We are looking at one face of a DUF1318 domain-containing protein from Marinobacter, where helices, short stretches of strand and several loops come together. It mixes hydrophobic side chains with charged ones, and our binder, a nanobody, covers it with all three CDR loops and some framework.

Here is the target: MSRFRKLALATSFTVMAVGAPMAQAQESAGKETLTEEDVAMIIVGAQQQLIRLSEQATEEYQDTLRADSPSMPAAWMMMKDGETVKRLNISGQADNMPAAAKIKMYRAAIKSIAQRGQINAAAILYTGRVNEQSSEQVMVIEHEHRLGVSSNKVIGYRLQDGKVSWAEPVTQEKPFEWFYDGSKEDS

And here is the starting binder: QVQLVESGGGLVQAGGSLRLSCAASGFTFPIVRMAWYRQAPGKEREWVAAINLVRGTTRYADSVKGRFTISRDNAKNTVYLQMNSLKPEDTAVYYCNVLTADGGMGTYDYWGQGTQVTVSA

The predicted pose of the binder on its target:
């Protein structure tokens, strides 16, 4: 919500064609090449989009959380505008799949959508335990951004009186699997 | 104005080689990925190879690994696809794809008009 307008004002300078000075005209020499500063800004921007995606996905997903049982996996996408978040809906027999199979189904669907260039990012949310001996429950957010960020968030939670309380997230590195890996997925 | 100028397609015998080029110009936002796709008659367009300019990495579809090499001329924003050991199943229209990102991290795909590659048995 805090992101009002993009900083770029008057980008309606449609005469970005030859010779027109730009509010950011200094960048014309580097428009088609990336500096180290450009790369850093892109990574930060991608991380910010993953945060927005995760926040909206979590807000929607938390209604499915239970104190004593796992929740079924679900997925969300950030559209190419960098603002719109949509839930990925898959119907049919998927409703009765085991959780692990449903996660694999979401990964395959996301990879297809990503390779067709339709989204900026995606996230798969699911729950589990910290380990087999622990009663502590975690939510996992697998997410990847087309601009070069891929990670998991692991977030402990507790339910009390229908209210979710969240622990501090732990971020884990994740290899690129959806946007930059054109090879077939390992099963 | 954005321009993608593709070249290098043509007719070649199986086992032969071709080099595709795509010169990209006129972008106001940084180019973050350059890629090649292809589309055979009656099939959906499929990804072939990509260079990610943010991470500095290259990736290839399994069907072309070891035979195709994607590369870039850093000075010219030109992407190449060196295609060796061509097979009849490589016959397709090959499309250049360029991805840009704006300051709000919206992303924009641009496509060339395509260049025909025909591999005869």
């Amino acid at each position: 919500m805090s992101r009002f307008r993009k900083l770029a004002l008057a980008t309606s300078f449609t005469v970005m064609a030859v010779g027109a000075p730009m509010a950011q005209a200094q960048e014309s020499a580097g428009k088609e090449t990336l500096t180290e500063e450009d790369v850093a800004m892109i990574i930060v921007g991608a991380q910010q989009q993953l945060i927005r995606l995760s926040e909206q996905a979590t807000e929607e997903y938390q209604d499915t959380l239970r104190a004593d049982s796992p929740s079924m996996p679900a997925a969300w996408m950030m559209m190419k505008d960098g603002e719109t978040v949509k839930r990925l809906n898959i119907s049919g027999q998927a409703d009765n799949m085991p959780a692990a199979a449903k996660i694999k189904m979401y990964r395959a669907a996301i990879k297809s959508i990503a390779q067709r260039g339709q989204i900026n990012a995606a996230a798969i949310l699911y729950t589990g335990r910290v380990n087999e001996q622990s009663s502590e429950q975690v939510m996992v957010i697998e997410h990847e951004h087309r601009l070069g960020v891929s990670s998991n968030k692991v977030i402990g939670y507790r339910l009390q009186d229908g209210k979710v309380s969240w622990a501090e997230p732990v971020t884990q590195e994740k290899p690129f699997e959806w946007f930059y890996d054109g090879s077939k997925e390992d099963s | 104005q954005v321009q993608l100028v593709e070249s290098g397609g043509g007719l070649v015998q199986a086992g032969g080689s071709l080099r595709l080029s795509c010169a990209a110009s006129g972008f106001t936002f940084p180019i973050v990925r350059m890629a090649w796709y292809r589309q055979a008659p009656g099939k959906e367009r499929e990804w072939v190879a990509a260079i990610n300019l943010v991470r500095g990495t290259t990736r290839y579809a399994d069907s072309v690994k070891g035979r195709f090499t994607i590369s870039r001329d850093n000075a010219k924003n030109t992407v190449y696809l060196q295609m060796n050991s061509l097979k009849p199943e490589d016959t397709a229209v090959y499309y250049c794809n360029v991805l840009t990102a704006d300051g709000g991290m919206g992303t924009y795909d641009y496509w060339g008009q395509g260049t025909q590659v025909t591999v005869s048995a």

Numbering runs sequentially along each chain, without an antibody scheme. All structures and effects on binding are computed estimates, untested by experiment. At each step a script changes the best binder so far, which we call the reference.

We begin in CDR3 with G106D+Y108L. The binder's Gly106 grazes the target around Asp81, while Tyr108 has no steady contact. Swapping in this pair is predicted to leave a weaker binder, so we keep the starting design. Neither new residue engages the target, and the pose shifts. An added acid may be unwelcome near the target's Asp81.

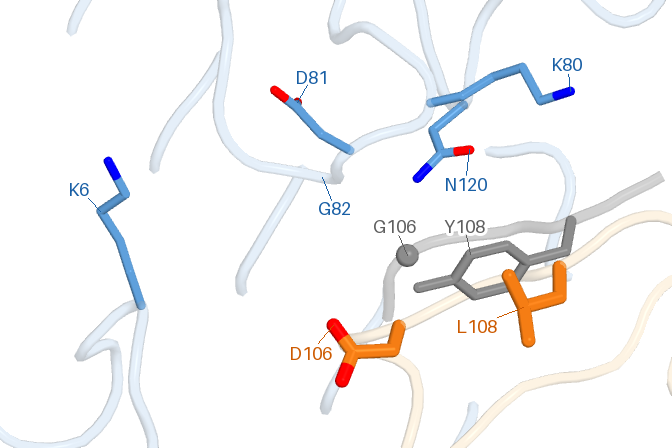
G106D+Y108L near the target's Lys80, Asp81 and Asn120, with old side chains gray, new ones orange and target residues blue. Dashes in these pictures mark polar contacts in a single prediction; the text goes by what most predictions agree on, which may be fewer bonds.

Next is G56R+G104A. Gly56 in CDR2 makes no lasting contact, and Gly104 in CDR3 hydrogen-bonds through its backbone to the target's Gln49. The variant is likely tighter in the model and becomes the reference. Ala104 keeps that bond and rests against the target's Gly45, while Arg56 has no partner in this pose. As the binder shifts, its Ile31 gains a backbone bond with the target's Glu32. A methyl group plausibly suits the space that a glycine leaves on a helix, though we cannot separate the two changes.

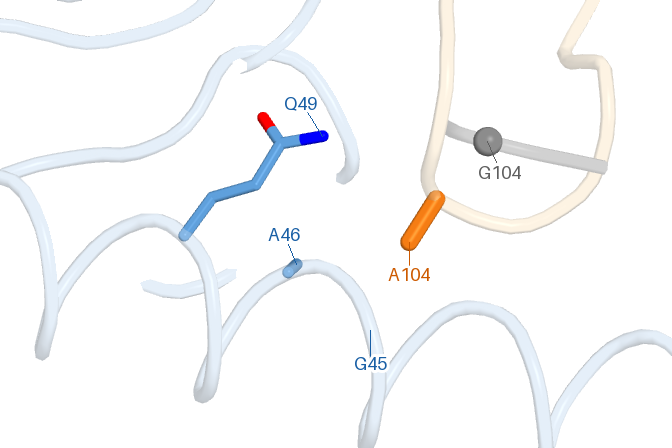
G104A beside the target's Gly45, Ala46 and Gln49, with the old binder laid onto the new pose.

Now consider F27V+Y110R. Phe27 in CDR1 lies against the target's Glu32, and Tyr110 in CDR3 has no steady partner. Predicted affinity declines, and the reference stands. Val27 still meets Glu32 and Arg110 engages nothing, but the binder loses Ile31's backbone bond and Ala101's contact with the target's Leu147. The aromatic rings may have been supporting the loops.

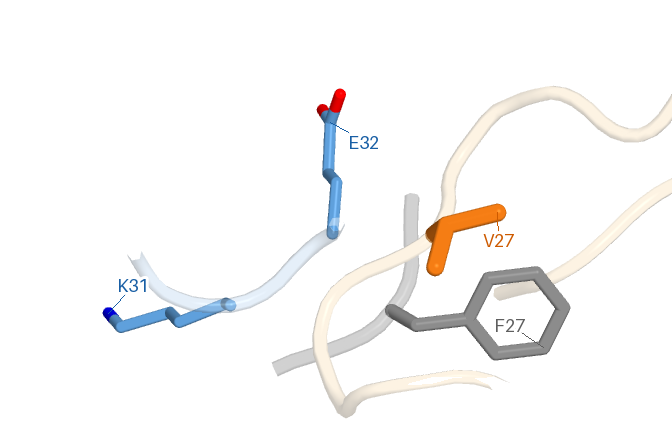
F27V beside the target's Lys31 and Glu32.

The next step is F29Y+D109P+Y110R. Phe29 brushes the target's Lys31 and Glu32, Asp109 forms a salt bridge with its Arg146, and Tyr110 has no regular contact. If these changes are introduced, binding is expected to weaken sharply, so we drop them. No reliable pose emerges. Proline removes the acid and constrains the CDR3 backbone, which makes it one suspect among three.

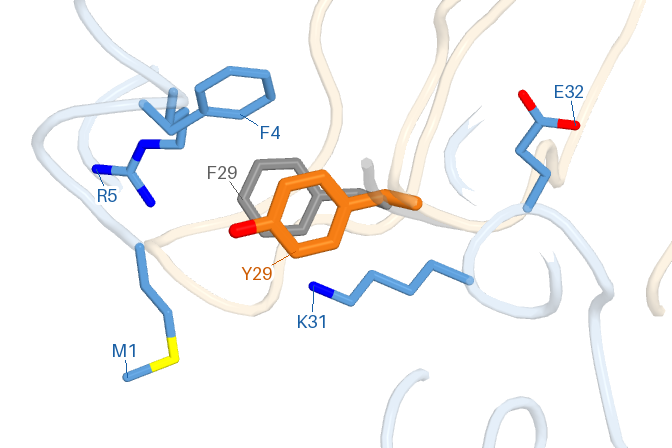
F29Y near the target's Lys31 and Glu32, with the variant laid onto the earlier pose.

We turn to P30I+T58R+Y108V. Pro30 rests on the target's Leu34 and Asp38, Thr58 skims its Ser187, and Tyr108 has no partner. Compared with the reference, this variant gives much looser predicted binding and is set aside. Ile30 additionally reaches the target's Ile42, Arg58 only grazes the target's tail, and Val108 stays unengaged. The pose moves and Ile31's backbone bond goes, but the contacts hardly explain so large a loss.

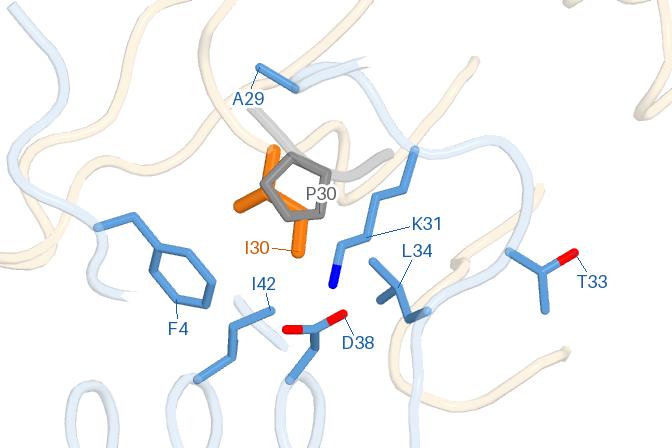
P30I among the target's Leu34, Asp38 and Ile42.

Then comes R55P+R56G+G106V. Arg55 bonds to the backbone of the target's Gly148 and lies against Gly148 and Phe176. The binder's Arg56 and Gly106 hold no steady contacts. Swapping these in should leave a weaker binder by the model's estimate, and we keep the reference. Val106 meets the target's Asp81, but Pro55 scarcely reaches Gly148, Gly56 has no partner, and the pose shifts. Proline cannot donate a hydrogen bond, which may account for some of the loss.

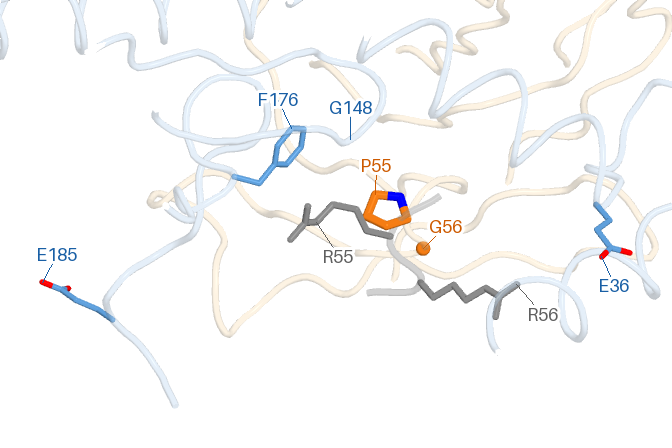
R55P+R56G with the target's Glu36, Gly148, Phe176 and Glu185.

Back in CDR3, we have G103I+D109M. Gly103 lightly touches the target's Ile42 and Leu147, and Asp109 pairs with its Arg146. This variant is likely far looser in the model and goes no further. The binder cannot be placed with confidence. Methionine offers no charge to the arginine, and isoleucine may also hinder a loop shape that glycine allows.

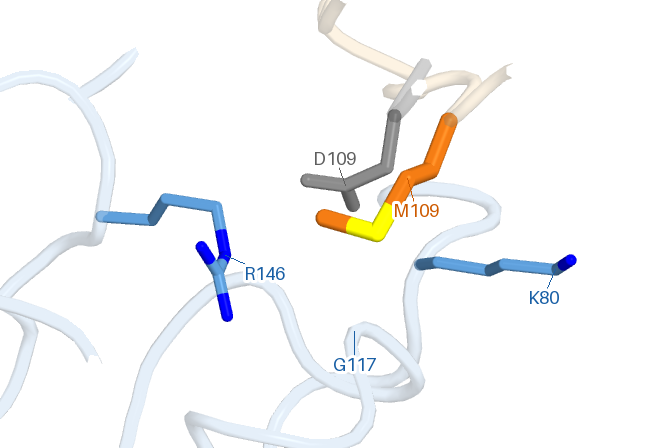
D109M near the target's Lys80, Gly117 and Arg146.

Now take R55S+R56L+A104V. Arg55 contacts the target's Gly148 and Phe176, Arg56 has no partner, and Ala104 meets the target's Gly45 and Gln49. Computed affinity falls below that of the reference, which stays. Ser55 keeps the packing but loses the hydrogen bond, and Leu56 just grazes the target's Lys184. Val104 loses the Gln49 bond, perhaps because a branched side chain fits poorly against the helix. In the shifted pose, the binder's Trp47 and Ala50 also leave the target's Tyr180.

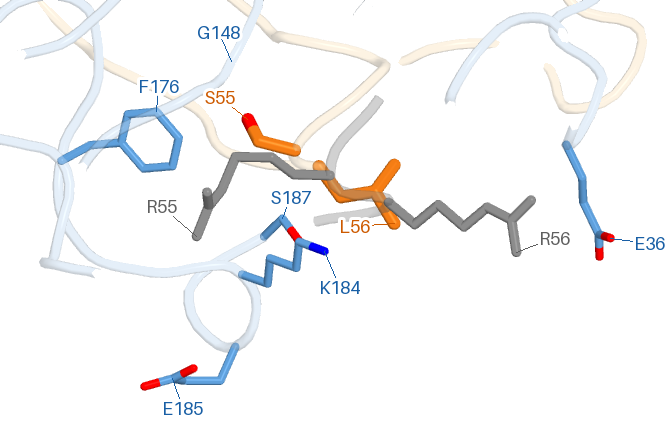
R55S+R56L with the target's Gly148, Phe176 and Lys184.

Our next step is F29N+P30L+A101V. Phe29 skims the target's Lys31 and Glu32, Pro30 sits on its Leu34 and Asp38, and Ala101 on its Ile42 and Leu147. With these changes, binding is predicted to improve, and we carry all three forward. Asn29 has no steady contact, while Leu30 and Val101 keep their predecessors' partners. The pose adjusts, bringing the binder's Met105 onto the target's Ile42 and Gly45, and Arg72 replaces Ile31 in bonding to the target's Glu32 backbone. Slightly larger aliphatic side chains may fill this hydrophobic patch better.

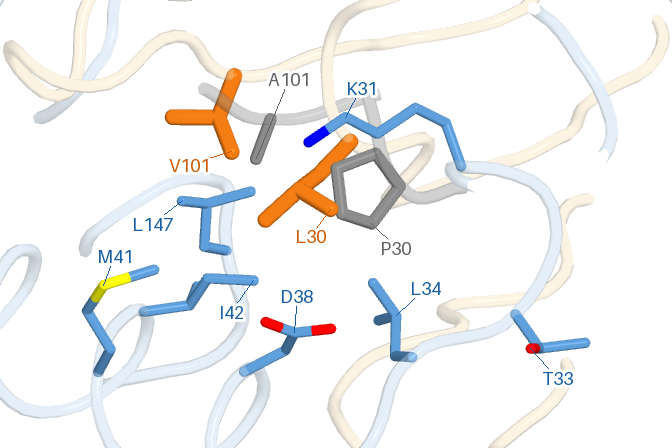
P30L+A101V with the target's Leu34, Asp38, Ile42 and Leu147.

From there we try I31V+R59Y+G106S. Ile31 brushes the target's Leu34, Arg59 bonds to its Phe176 backbone and pairs with its Glu185, and Gly106 grazes the loop around its Asp81. Against the reference, the trio produces tighter modeled binding and takes its place. Tyr59 gives up the salt bridge to lie against the target's Phe176 and Tyr180. Ser106 bonds to the Asp81 backbone, and Val31 remains marginal. Aromatic packing and the new hydrogen bond could both contribute.

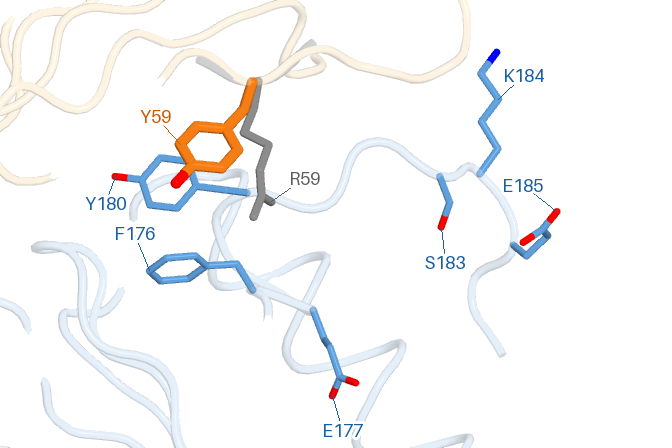
R59Y with the target's Phe176, Tyr180 and Glu185.

Next we have G26S+D109A. Gly26 makes no steady contact, while Asp109 now bridges the target's Lys80 and Arg146. Swapping in the pair leaves a binder predicted to be weaker, so the reference holds. Neither new residue engages the target. Since the salt bridges are the only contacts lost, they are the likeliest explanation.

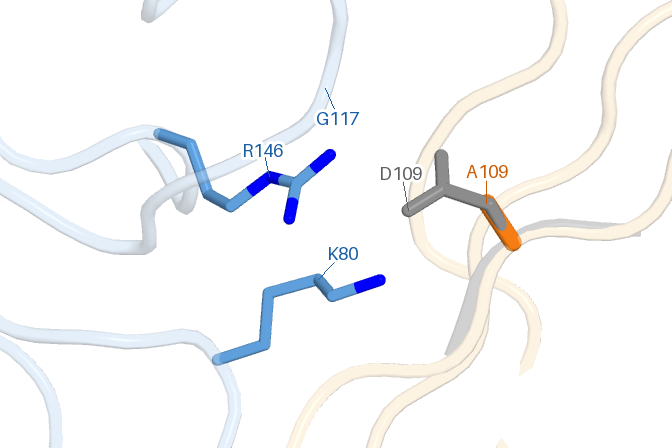
D109A near the target's Lys80 and Arg146.

Consider F27L+V101T. Phe27 now only skims the target's Gly30 and Glu32, and Val101 rests on its Ile42. The modeled binder is likely on par with the reference, which we retain. Leu27 has no lasting contact, and Thr101 meets the target's Ile42 and Leu147. Threonine has much the same shape as valine, which may be why it is tolerated.

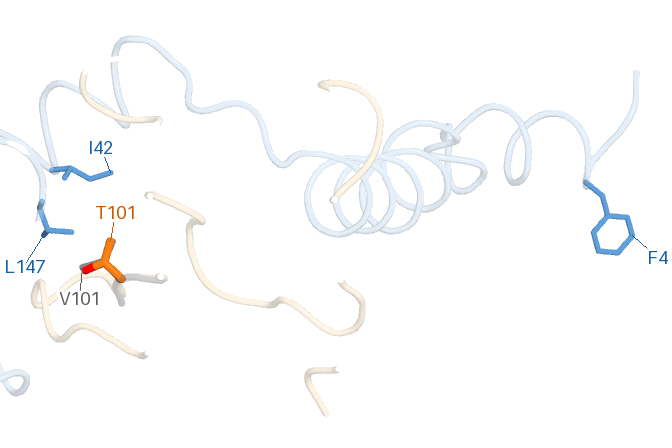
V101T beside the target's Ile42 and Leu147.

We move to L30F+G103A+D109S. Leu30 lies on the target's Lys31, Leu34 and Asp38, Gly103 has no steady partner, and Asp109 pairs with the target's Lys80 and Arg146. Predicted affinity drops steeply, and the reference is unchanged. Phe30 trades Lys31 for the target's Met41 and Ile42, while Ala103 and Ser109 engage nothing. Losing the salt bridges probably hurts, and the other changes may add to the cost.

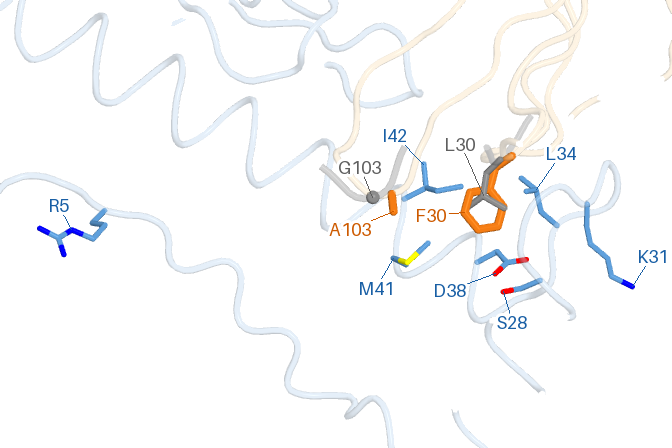
L30F+G103A near the target's Leu34, Asp38, Met41 and Ile42.

Here is G26Y+Y59D+L99F. Gly26 has no partner, Tyr59 lies against the target's Phe176 and Tyr180, and Leu99 against its Arg146. If we introduce these, binding is expected to weaken greatly, so we pass. Tyr26 stays unengaged, and Asp59 hardly reaches Tyr180. Phe99 adds the target's Leu147, but the pose shifts and the binder's Thr107 loses its bond to Arg146. The binder's Arg56 also loses a salt bridge it had acquired with the target's Glu36. A short acid seems a poor substitute for a ring on this aromatic patch.

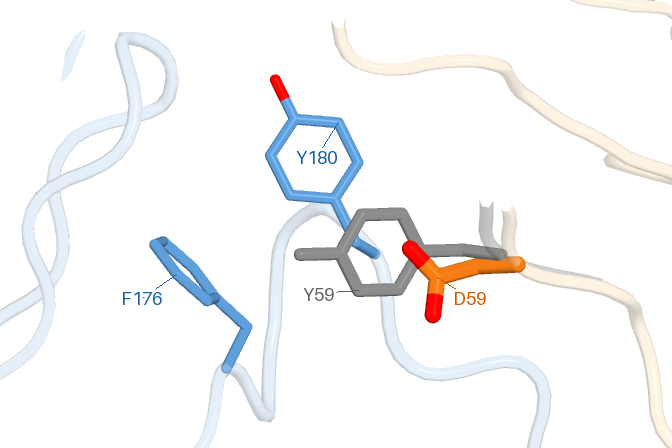
Y59D beside the target's Phe176 and Tyr180.

Now we try L30F+V54G+L99H. Leu30 covers the target's Lys31, Leu34 and Asp38, Val54 its Ile42 and Ile43, and Leu99 its Arg146. Relative to the reference, computed binding is far looser, and the changes are discarded. Phe30 extends to the target's Met41 and Ile42, and His99 hydrogen-bonds to Arg146, but Gly54 loses both isoleucines. Stripping away that hydrophobic contact may outweigh the additions.

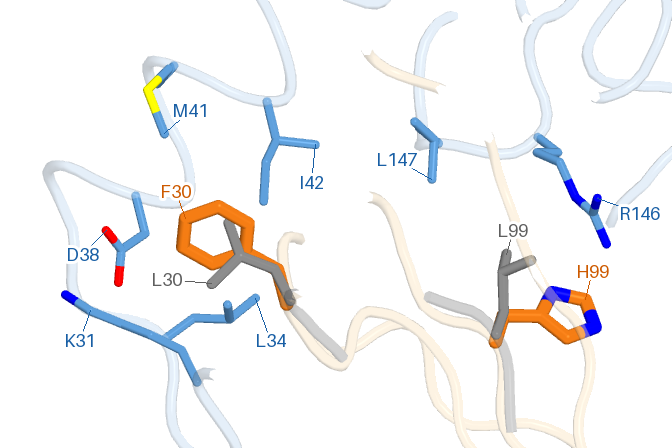
L30F+L99H with the target's Leu34, Ile42, Arg146 and Leu147.

Then there is R33N+A50L+T107F. Arg33 and Ala50 rest on the target's Tyr180, with Arg33 near the like charge of its Arg146. Thr107 hydrogen-bonds to the target's Asn120, Arg146 and Lys80 backbone. Swapping these in is predicted to leave a much weaker binder, so the reference remains. Asn33 bonds to Tyr180 and Leu50 still packs there, though the binder's Asn52 loses its own bond to that tyrosine. Phe107 meets the target's Asn120, His145 and Leu147 without any of threonine's hydrogen bonds. A bulky ring probably suits this polar site badly.

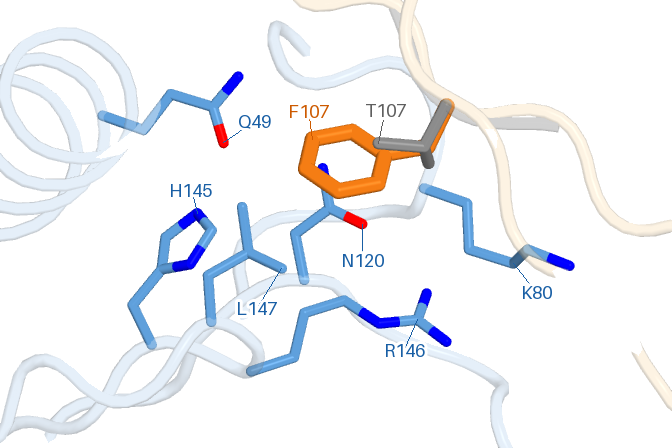
T107F among the target's Asn120, His145, Arg146 and Leu147, with the old binder laid onto the new pose.

We come to S106Y+T107N+D109I. Ser106 bonds to the target's Asp81 backbone, Thr107 to its Lys80, Asn120 and Arg146, and Asp109 pairs with Lys80 and Arg146. The model rates this variant as likely far looser, and we leave it behind. Tyr106 bonds to the target's Glu83 instead, Asn107 keeps only the Asn120 bond, and Ile109 makes just glancing contacts. Dismantling so much of the polar network probably explains the fall.

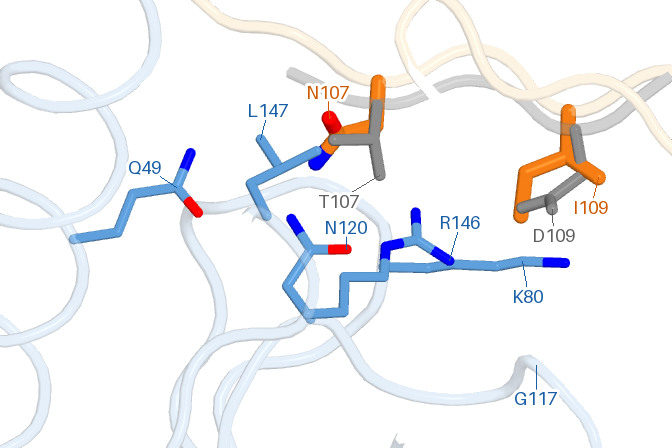
T107N+D109I near the target's Lys80, Asn120 and Arg146, with the old binder laid onto the new pose.

The best design overall therefore carries F29N+P30L+I31V+G56R+R59Y+A101V+G104A+G106S. It is predicted to bind far better than the start, with a confidently modeled interface.

Its sequence is: QVQLVESGGGLVQAGGSLRLSCAASGFTNLVVRMAWYRQAPGKEREWVAAINLVRRTTYYADSVKGRFTISRDNAKNTVYLQMNSLKPEDTAVYYCNVLTVDGAMSTYDYWGQGTQVTVSA

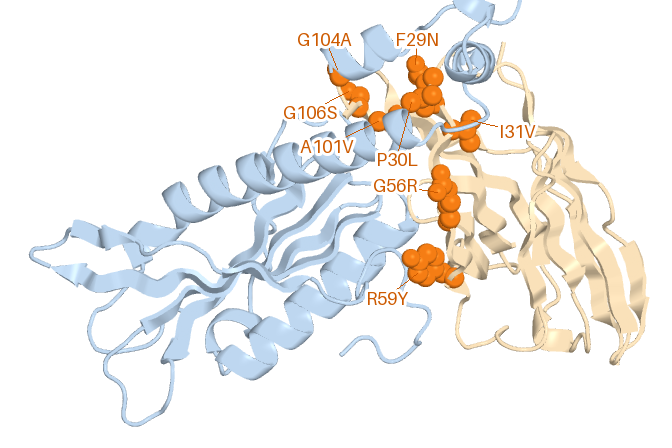
The whole final complex, with the target pale blue, the binder pale orange and the side chains that differ from the start as orange spheres.

So what does this target want? Our changes came in groups, so each assignment is an inference. The predictions most consistently favor the binder's Asp109 facing the target's Lys80 and Arg146, since every variant lacking it fares worse. Beside it, they favor small hydroxyl side chains, Ser106 and Thr107, bonding to the target's Asp81 backbone, Asn120 and Arg146.

On the target's helical patch, from Leu34 to Gly45, they favor the binder's nonpolar Leu30, Val54, Val101 and Met105, with threonine apparently tolerated at 101 and a small alanine at 104. The target's Phe176 and Tyr180 suit an aromatic at binder position 59, with Trp47 also on Tyr180, while the binder's Arg55 supplies a hydrogen bond to the target's Gly148 backbone.

The predictions argue against removing the acid at binder position 109, putting bulk at 107, shortening 54, 55 or 59, and probably placing phenylalanine at 30. Extra contacts elsewhere do not appear to repay the loss of these anchors.